Researcher: The target is a FliG C-terminal domain-containing protein from Paracoccaceae: MSAQDESFADGVRKAIFTFAHIHERLNPRDVPKVLREVPQNDLVTALAAALPVPDSDEGRSAEFLLANMSQRMAATLRDEVETRGKVKMKDAESAMAAVVASLRDLVDAGEISLVTDDDEE

The starting binder is a nanobody, numbered sequentially along its chain: EVQLQASGGGLVQPGGSLRLSCAASGITVSDYVMSWYRQAPGKQREVVATIIFRGITSYQDSVEGRFTISRDMAKNTVYLQMNSLKPEDTAVYFCNAEDYIPGGEEYWGQGTQVTVSS

Predicted starting complex, target first:
């Protein structure tokens, strides 16, 4: 493996960030910035997939997002999630990826920073 | 200064229609959680309809199918179309704008009276 390939692989490993990581890695004050950028259909679909499994990291991330927005917005999204009902696994995976992509765009633009260690506990 | 000017209330017979308008200045309505609330005499103020960002809406069960919240981005105005009005819809209606942040800024318009009676 060339030095360039190894540096790229290290960057990918350090940058690995999924929907499940949101509740640990996203600063609560930055949640509104992410919500403004996410396509709302993808947000609702991701929440619909994650909220039924509250003991999962995906479920914790969904509740984290809802806890860090205004009560009226959270109630509106919960109502839409209830109307949406059960979602297909493919749609859930696509929607969660879209939420993460919006968040990654903000990180890449320097608009937010992700928590990367436990020293800020 | 943020101002929300609500208008369009009035007296109508049961089964009638009204359209409420909330003209906003000092904010852009698509950047806020926009809601209509109502308060009948002796009752708590309750949310009637909400519209967020790209048009996701929610409604109180008692008005769903009869009321429609919408907005006109060019006019920076939020509407509530109220059809098939019933006496129990009689209330003062308020326009509300709320930030996304928990405990963030919240703005209220003046109320506009809607009275439904025969």

Modeller: All structures and binding outcomes here are computed predictions, not laboratory measurements.

Researcher: In what direction, if any, would F53I in the binder's CDR2 move binding?

Modeller: Predicted binding stays about where it is. Phe53 rests against the target's Leu35, Arg36 and Met73, whereas isoleucine only grazes Met73. The ring's wider reach therefore seems to bring little net benefit. The starting design remains our reference.

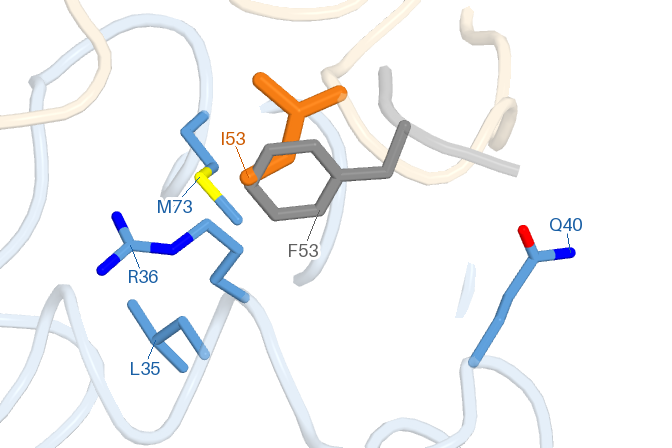
F53I is shown with the old side chain in gray, the new one in orange, and target Leu35, Arg36, Gln40 and Met73 in blue. In every panel, a dashed line is a polar contact in that particular model; the text goes by what most predictions agree on, which may be fewer bonds.

Researcher: Does binding survive V33L, in CDR1, intact?

Modeller: No, it is predicted to weaken sharply. Val33 sits against the target's Arg72 and Met73. The leucine candidate has no reliably placed complex, so its contacts are unknown, although a longer side chain may crowd this spot. Valine stays.

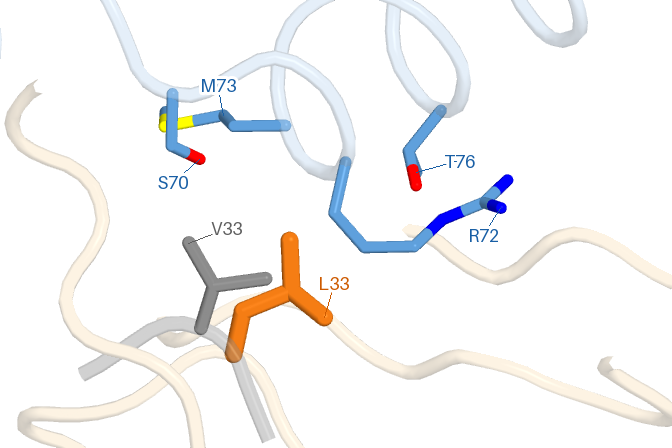
V33L is shown with target Ser70, Arg72, Met73 and Thr76.

Researcher: What is the net effect of I56S in CDR2?

Modeller: A net loss in predicted binding. Ile56 lies against the target's Gln40 and Glu80. Serine still touches Gln40 and hydrogen-bonds to Glu80, while binder Glu98 loses its hydrogen bond to target Ser70. The new polar contact may not repay the loss of isoleucine's nonpolar surface, and the reference is unchanged.

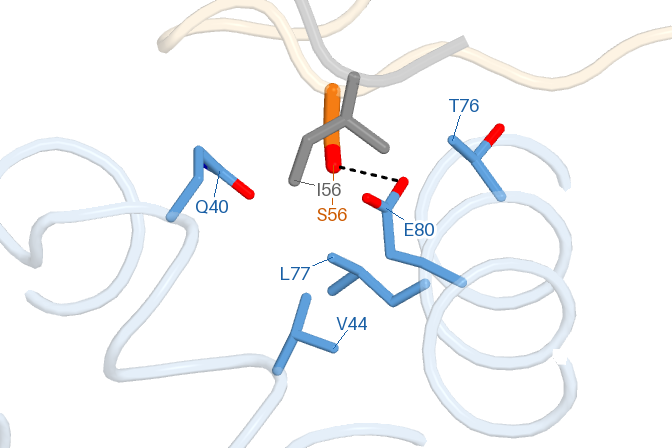
I56S appears among target Gln40, Val44, Thr76, Leu77 and Glu80.

Researcher: Tell me if F53L compromises binding.

Modeller: It doesn't; predicted binding strengthens, and this candidate becomes the reference. Of the ring's target partners, leucine keeps only Met73. Binder Glu98 also loses its hydrogen bond to target Ser70, and binder Tyr100 leaves target Pro32. These losses don't explain the gain. Since isoleucine brings no improvement, leucine's particular shape may suit the site.

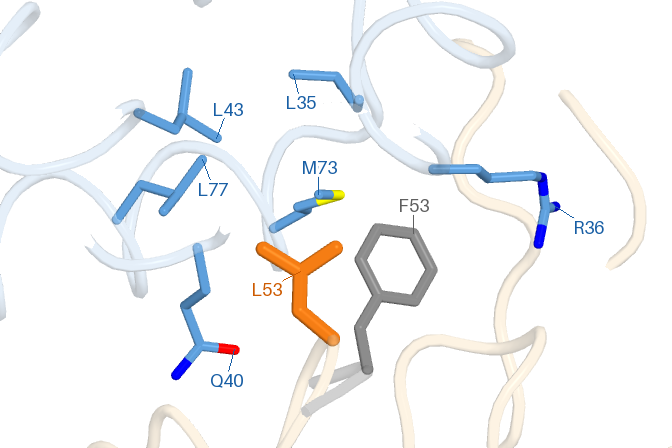
F53L is shown near target Leu35, Arg36, Gln40 and Met73.

Researcher: Is L53M an upgrade?

Modeller: No, a predicted downgrade, so Leu53 stays. Methionine keeps target Met73, reaches Arg36 and makes a backbone hydrogen bond to Gln40. Binder Ile52 and Arg54 also settle against target Gln40, and binder Glu98 regains its hydrogen bond, while binder Thr50 leaves target Thr76. Holding flexible methionine in place may cost more than the added contacts return.

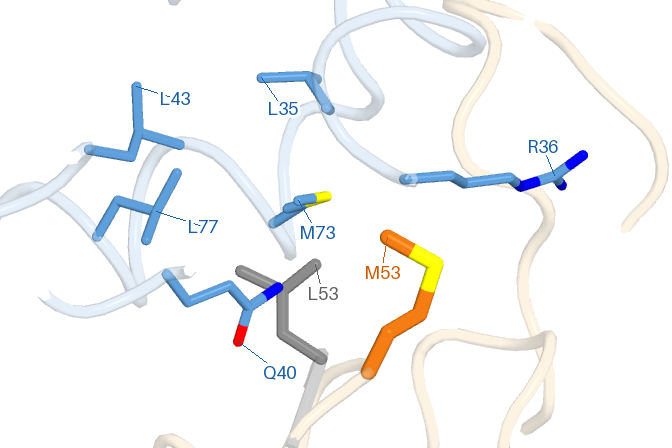
L53M appears with target Arg36, Gln40, Leu43 and Met73.

Researcher: Does V33T weaken or strengthen the association with the target?

Modeller: It weakens the modelled association. Threonine keeps valine's contact with target Arg72 but loses Met73, although binder Glu98 and the backbone of binder Asp99 gain hydrogen bonds to target Ser70. The substitution swaps a methyl for a hydroxyl at nearly the same size, which suggests that this position needs to be nonpolar. We keep valine.

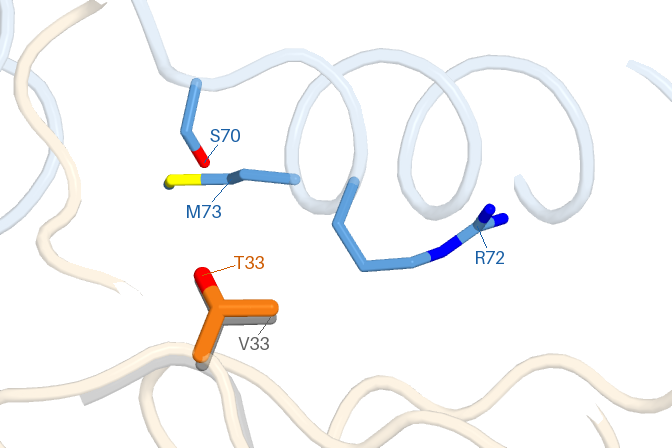
V33T is shown beside target Ser70, Arg72 and Met73.

Researcher: Which way, if any, would I56F move binding?

Modeller: Steeply downward in the prediction, so isoleucine stays. Phenylalanine retains target Gln40 and Glu80 and adds Asn41 and Val44. Among other shifts, binder Thr50 loses contact with target Thr76, and binder Ser58 moves its hydrogen bond from target Thr76 to Asp79. The bulky ring may touch more of the target at the price of unsettling CDR2.

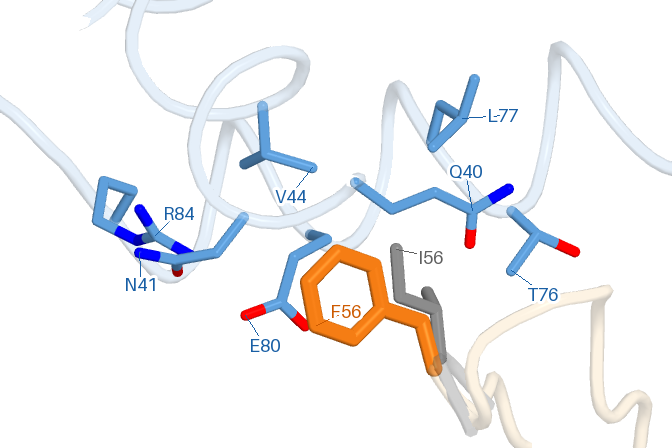
I56F appears among target Gln40, Asn41, Val44, Thr76 and Glu80.

Researcher: Does binding come through T50D, in CDR2, intact?

Modeller: No, computed binding weakens. Thr50 hydrogen-bonds to target Arg72 and lies against both it and Thr76. Aspartate keeps touching Arg72, forms a salt bridge with it and hydrogen-bonds to Thr76, while binder Ser58 again switches its bond to target Asp79. Stripping water from a carboxylate is costly, which may outweigh the charge pairing. The reference keeps threonine.

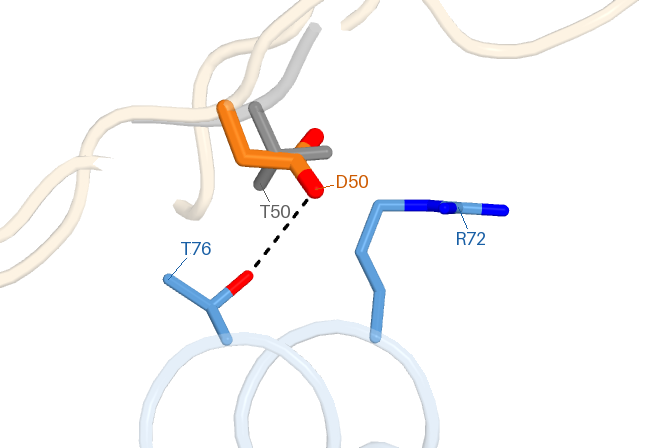
T50D is shown with target Arg72 and Thr76.

Researcher: What is the net effect when the reference takes I52N in CDR2?

Modeller: A large loss in predicted binding, and we leave it behind. Ile52 nestles against Met73, Thr76 and Leu77 on a target helix. With asparagine the binder docks differently, and Asn52 touches target Arg36 and hydrogen-bonds to the backbone of Arg36 and Glu37. That suggests isoleucine is a hydrophobic anchor that a polar amide cannot replace.

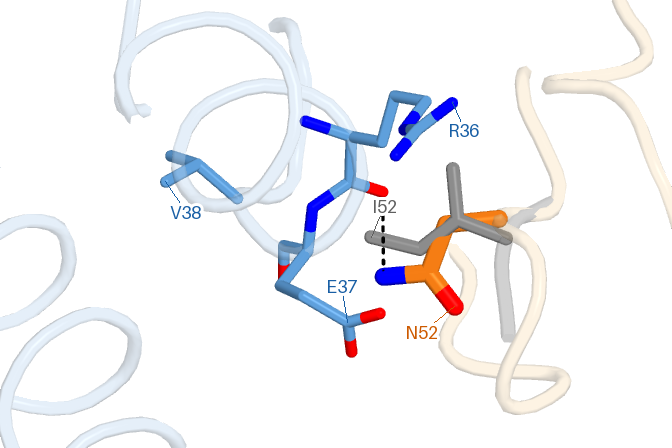
I52N is shown near target Arg36, Glu37 and Val38, with the old binder laid onto the new pose.

Researcher: Tell me whether I56T compromises binding.

Modeller: Yes, predicted binding is badly compromised. Threonine still meets target Gln40 and Glu80 and adds side-chain and backbone hydrogen bonds to Gln40. Binder Arg54 and Tyr100 gain contacts too, while binder Thr50 loses target Thr76. The contacts don't account for so large a drop. Taken with serine and phenylalanine, it suggests a preference for a medium-sized aliphatic side chain, and Ile56 stays.

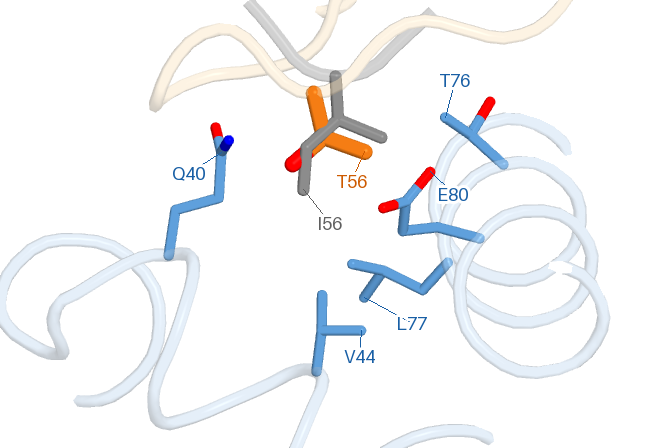
I56T appears with target Gln40, Val44, Thr76, Leu77 and Glu80.

Researcher: Is T50A an upgrade?

Modeller: No, it is a downgrade in modelled binding. Alanine cannot make threonine's hydrogen bond to target Arg72 and scarcely reaches either Arg72 or Thr76. Binder Ser58 also loses its bond to target Thr76. Threonine, which we retain, may offer more bulk than alanine without the burden of aspartate's charge.

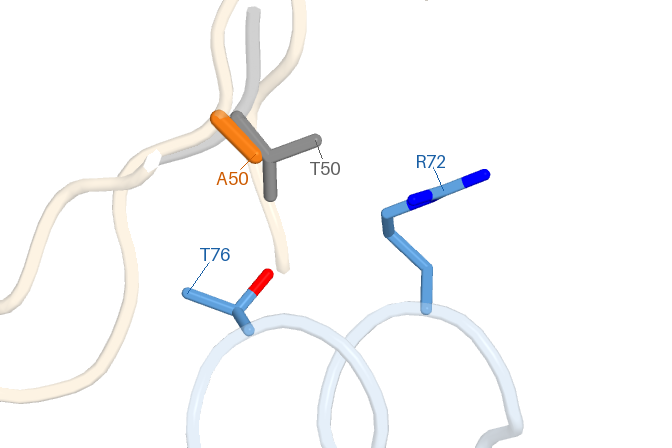
T50A is shown beside target Arg72 and Thr76.

Researcher: Does I101G, in CDR3, weaken or strengthen the association?

Modeller: It strengthens the predicted association, so the reference now carries F53L and I101G. Ile101 leans on target Pro32, whereas glycine only brushes Pro32, Met69 and Ser70. Binder Thr50 also loses contact with target Thr76. Nothing in these contacts explains the improvement, though glycine's backbone freedom might let the loop settle with less strain.

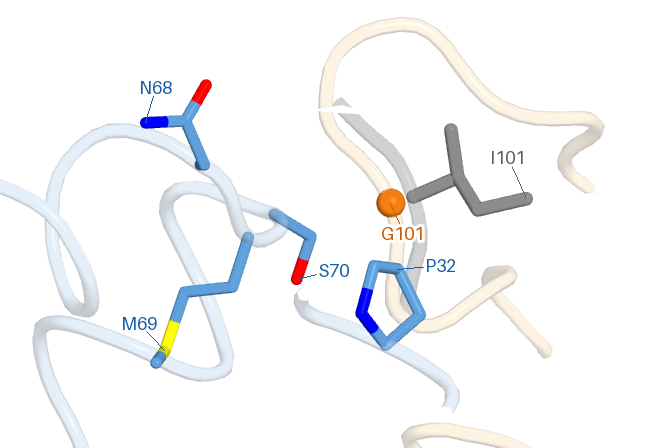
I101G appears with target Pro32, Asn68, Met69 and Ser70.

Researcher: In what direction, if any, would D31R in CDR1 move binding?

Modeller: Neither way appreciably, by prediction, so the reference stands. Asp31 makes a backbone hydrogen bond to target Arg36. Arginine instead puts a positive charge near that positive residue, while binder Arg54 gains a hydrogen bond to the backbone of target Val38. Water may screen the repulsion, or the new bond may offset it.

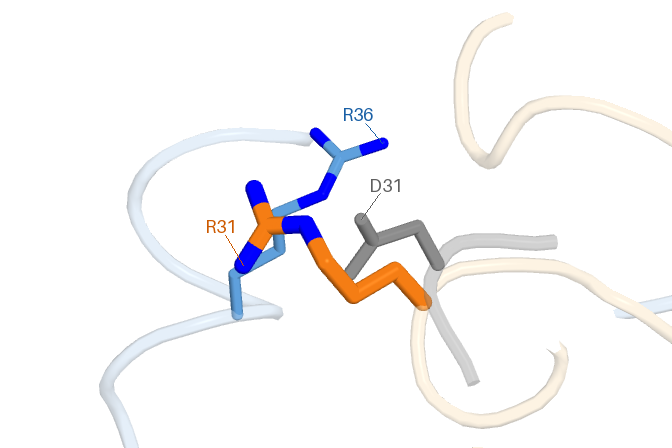
D31R is shown next to target Arg36.

Researcher: Does binding survive V33L intact on the current reference?

Modeller: No, expected binding again falls sharply, and valine stays. This time leucine has a defined position, touching target Arg72 and Met73 as valine does. However, target Arg72 leaves the binder's framework Val47 and hydrogen-bonds to binder Ser35 and Tyr37, while binder Ser58 loses its hold on target Thr76. The extra carbon seems to force an unfavorable rearrangement nearby.

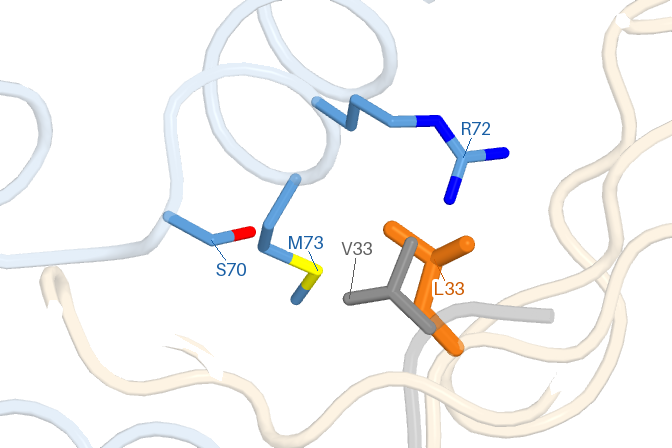
V33L appears beside target Ser70, Arg72 and Met73.

Researcher: What is the net effect of Y100E in CDR3?

Modeller: Essentially none on predicted binding, so the reference keeps tyrosine. Both residues touch target Met73 and share a backbone-to-backbone hydrogen bond with target Ser70. Glutamate replaces the ring's contact with target Arg36 by a salt bridge, but binder Asp99 loses its own salt bridge to that arginine. One charge pair apparently just replaces another.

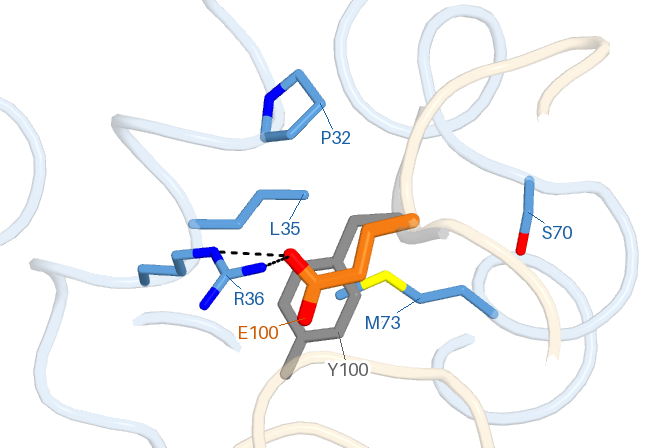
Y100E is shown among target Pro32, Leu35, Arg36, Ser70 and Met73.

Researcher: Tell me if G55D, in CDR2, compromises binding.

Modeller: It doesn't; predicted binding improves, and the substitution is kept. Aspartate preserves glycine's backbone hydrogen bond to target Gln40 and adds another through its side chain. Binder Tyr100 gains contact with target Leu35, while binder Thr50 loses its hydrogen bond to target Arg72 and binder Ser58 leaves target Asp79. A firmer hold on Gln40 plausibly supplies the gain.

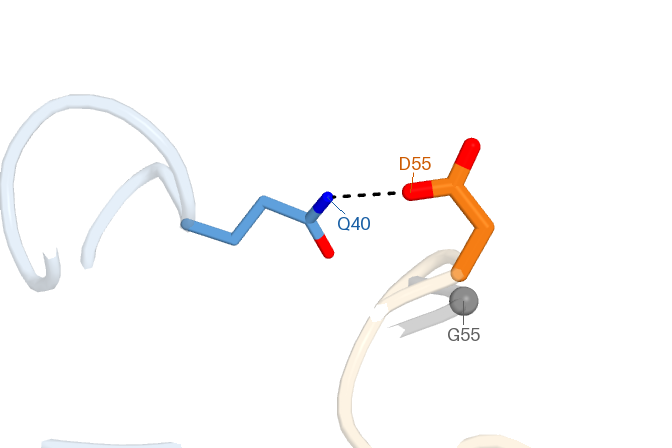
G55D appears with target Gln40.

Researcher: Which design is best overall?

Modeller: The one combining F53L, G55D and I101G: EVQLQASGGGLVQPGGSLRLSCAASGITVSDYVMSWYRQAPGKQREVVATIILRDITSYQDSVEGRFTISRDMAKNTVYLQMNSLKPEDTAVYFCNAEDYGPGGEEYWGQGTQVTVSS

It is predicted to bind far better than the starting nanobody, and its interface is modelled with confidence.

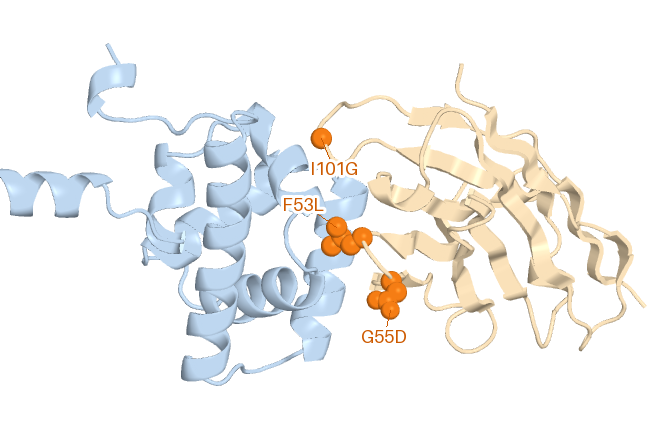
The final complex is shown with the target in pale blue, the binder in pale orange, and the substitutions F53L, G55D and I101G as orange spheres.

Researcher: What does this target want from a binder?

Modeller: The predictions favor closely fitted aliphatic side chains against the target's helices. On the binder, that means Val33 against target Arg72 and Met73, Ile52 against Met73, Thr76 and Leu77, Leu53 against Gln40 and Met73, and Ile56 against Gln40 and Glu80.

Around that core, they favor a small, neutral binder Thr50 beside target Arg72, binder Asp55 hydrogen-bonding to target Gln40, and glycine at binder position 101. Binder Ser58 bonds to target Thr76 and binder Asp99 pairs with target Arg36, though neither is tested by a substitution. Binder position 100 keeps its backbone bond to target Ser70 as either tyrosine or glutamate, and position 31 tolerates a reversed charge.

The predictions argue against polar replacements at binder positions 33, 52 and 56, extra bulk at 33 or 56, methionine at 53, and alanine or aspartate at 50. They also caution against choosing a side chain simply because it adds contacts, since its size, shape and effect on its neighbors appear to matter more.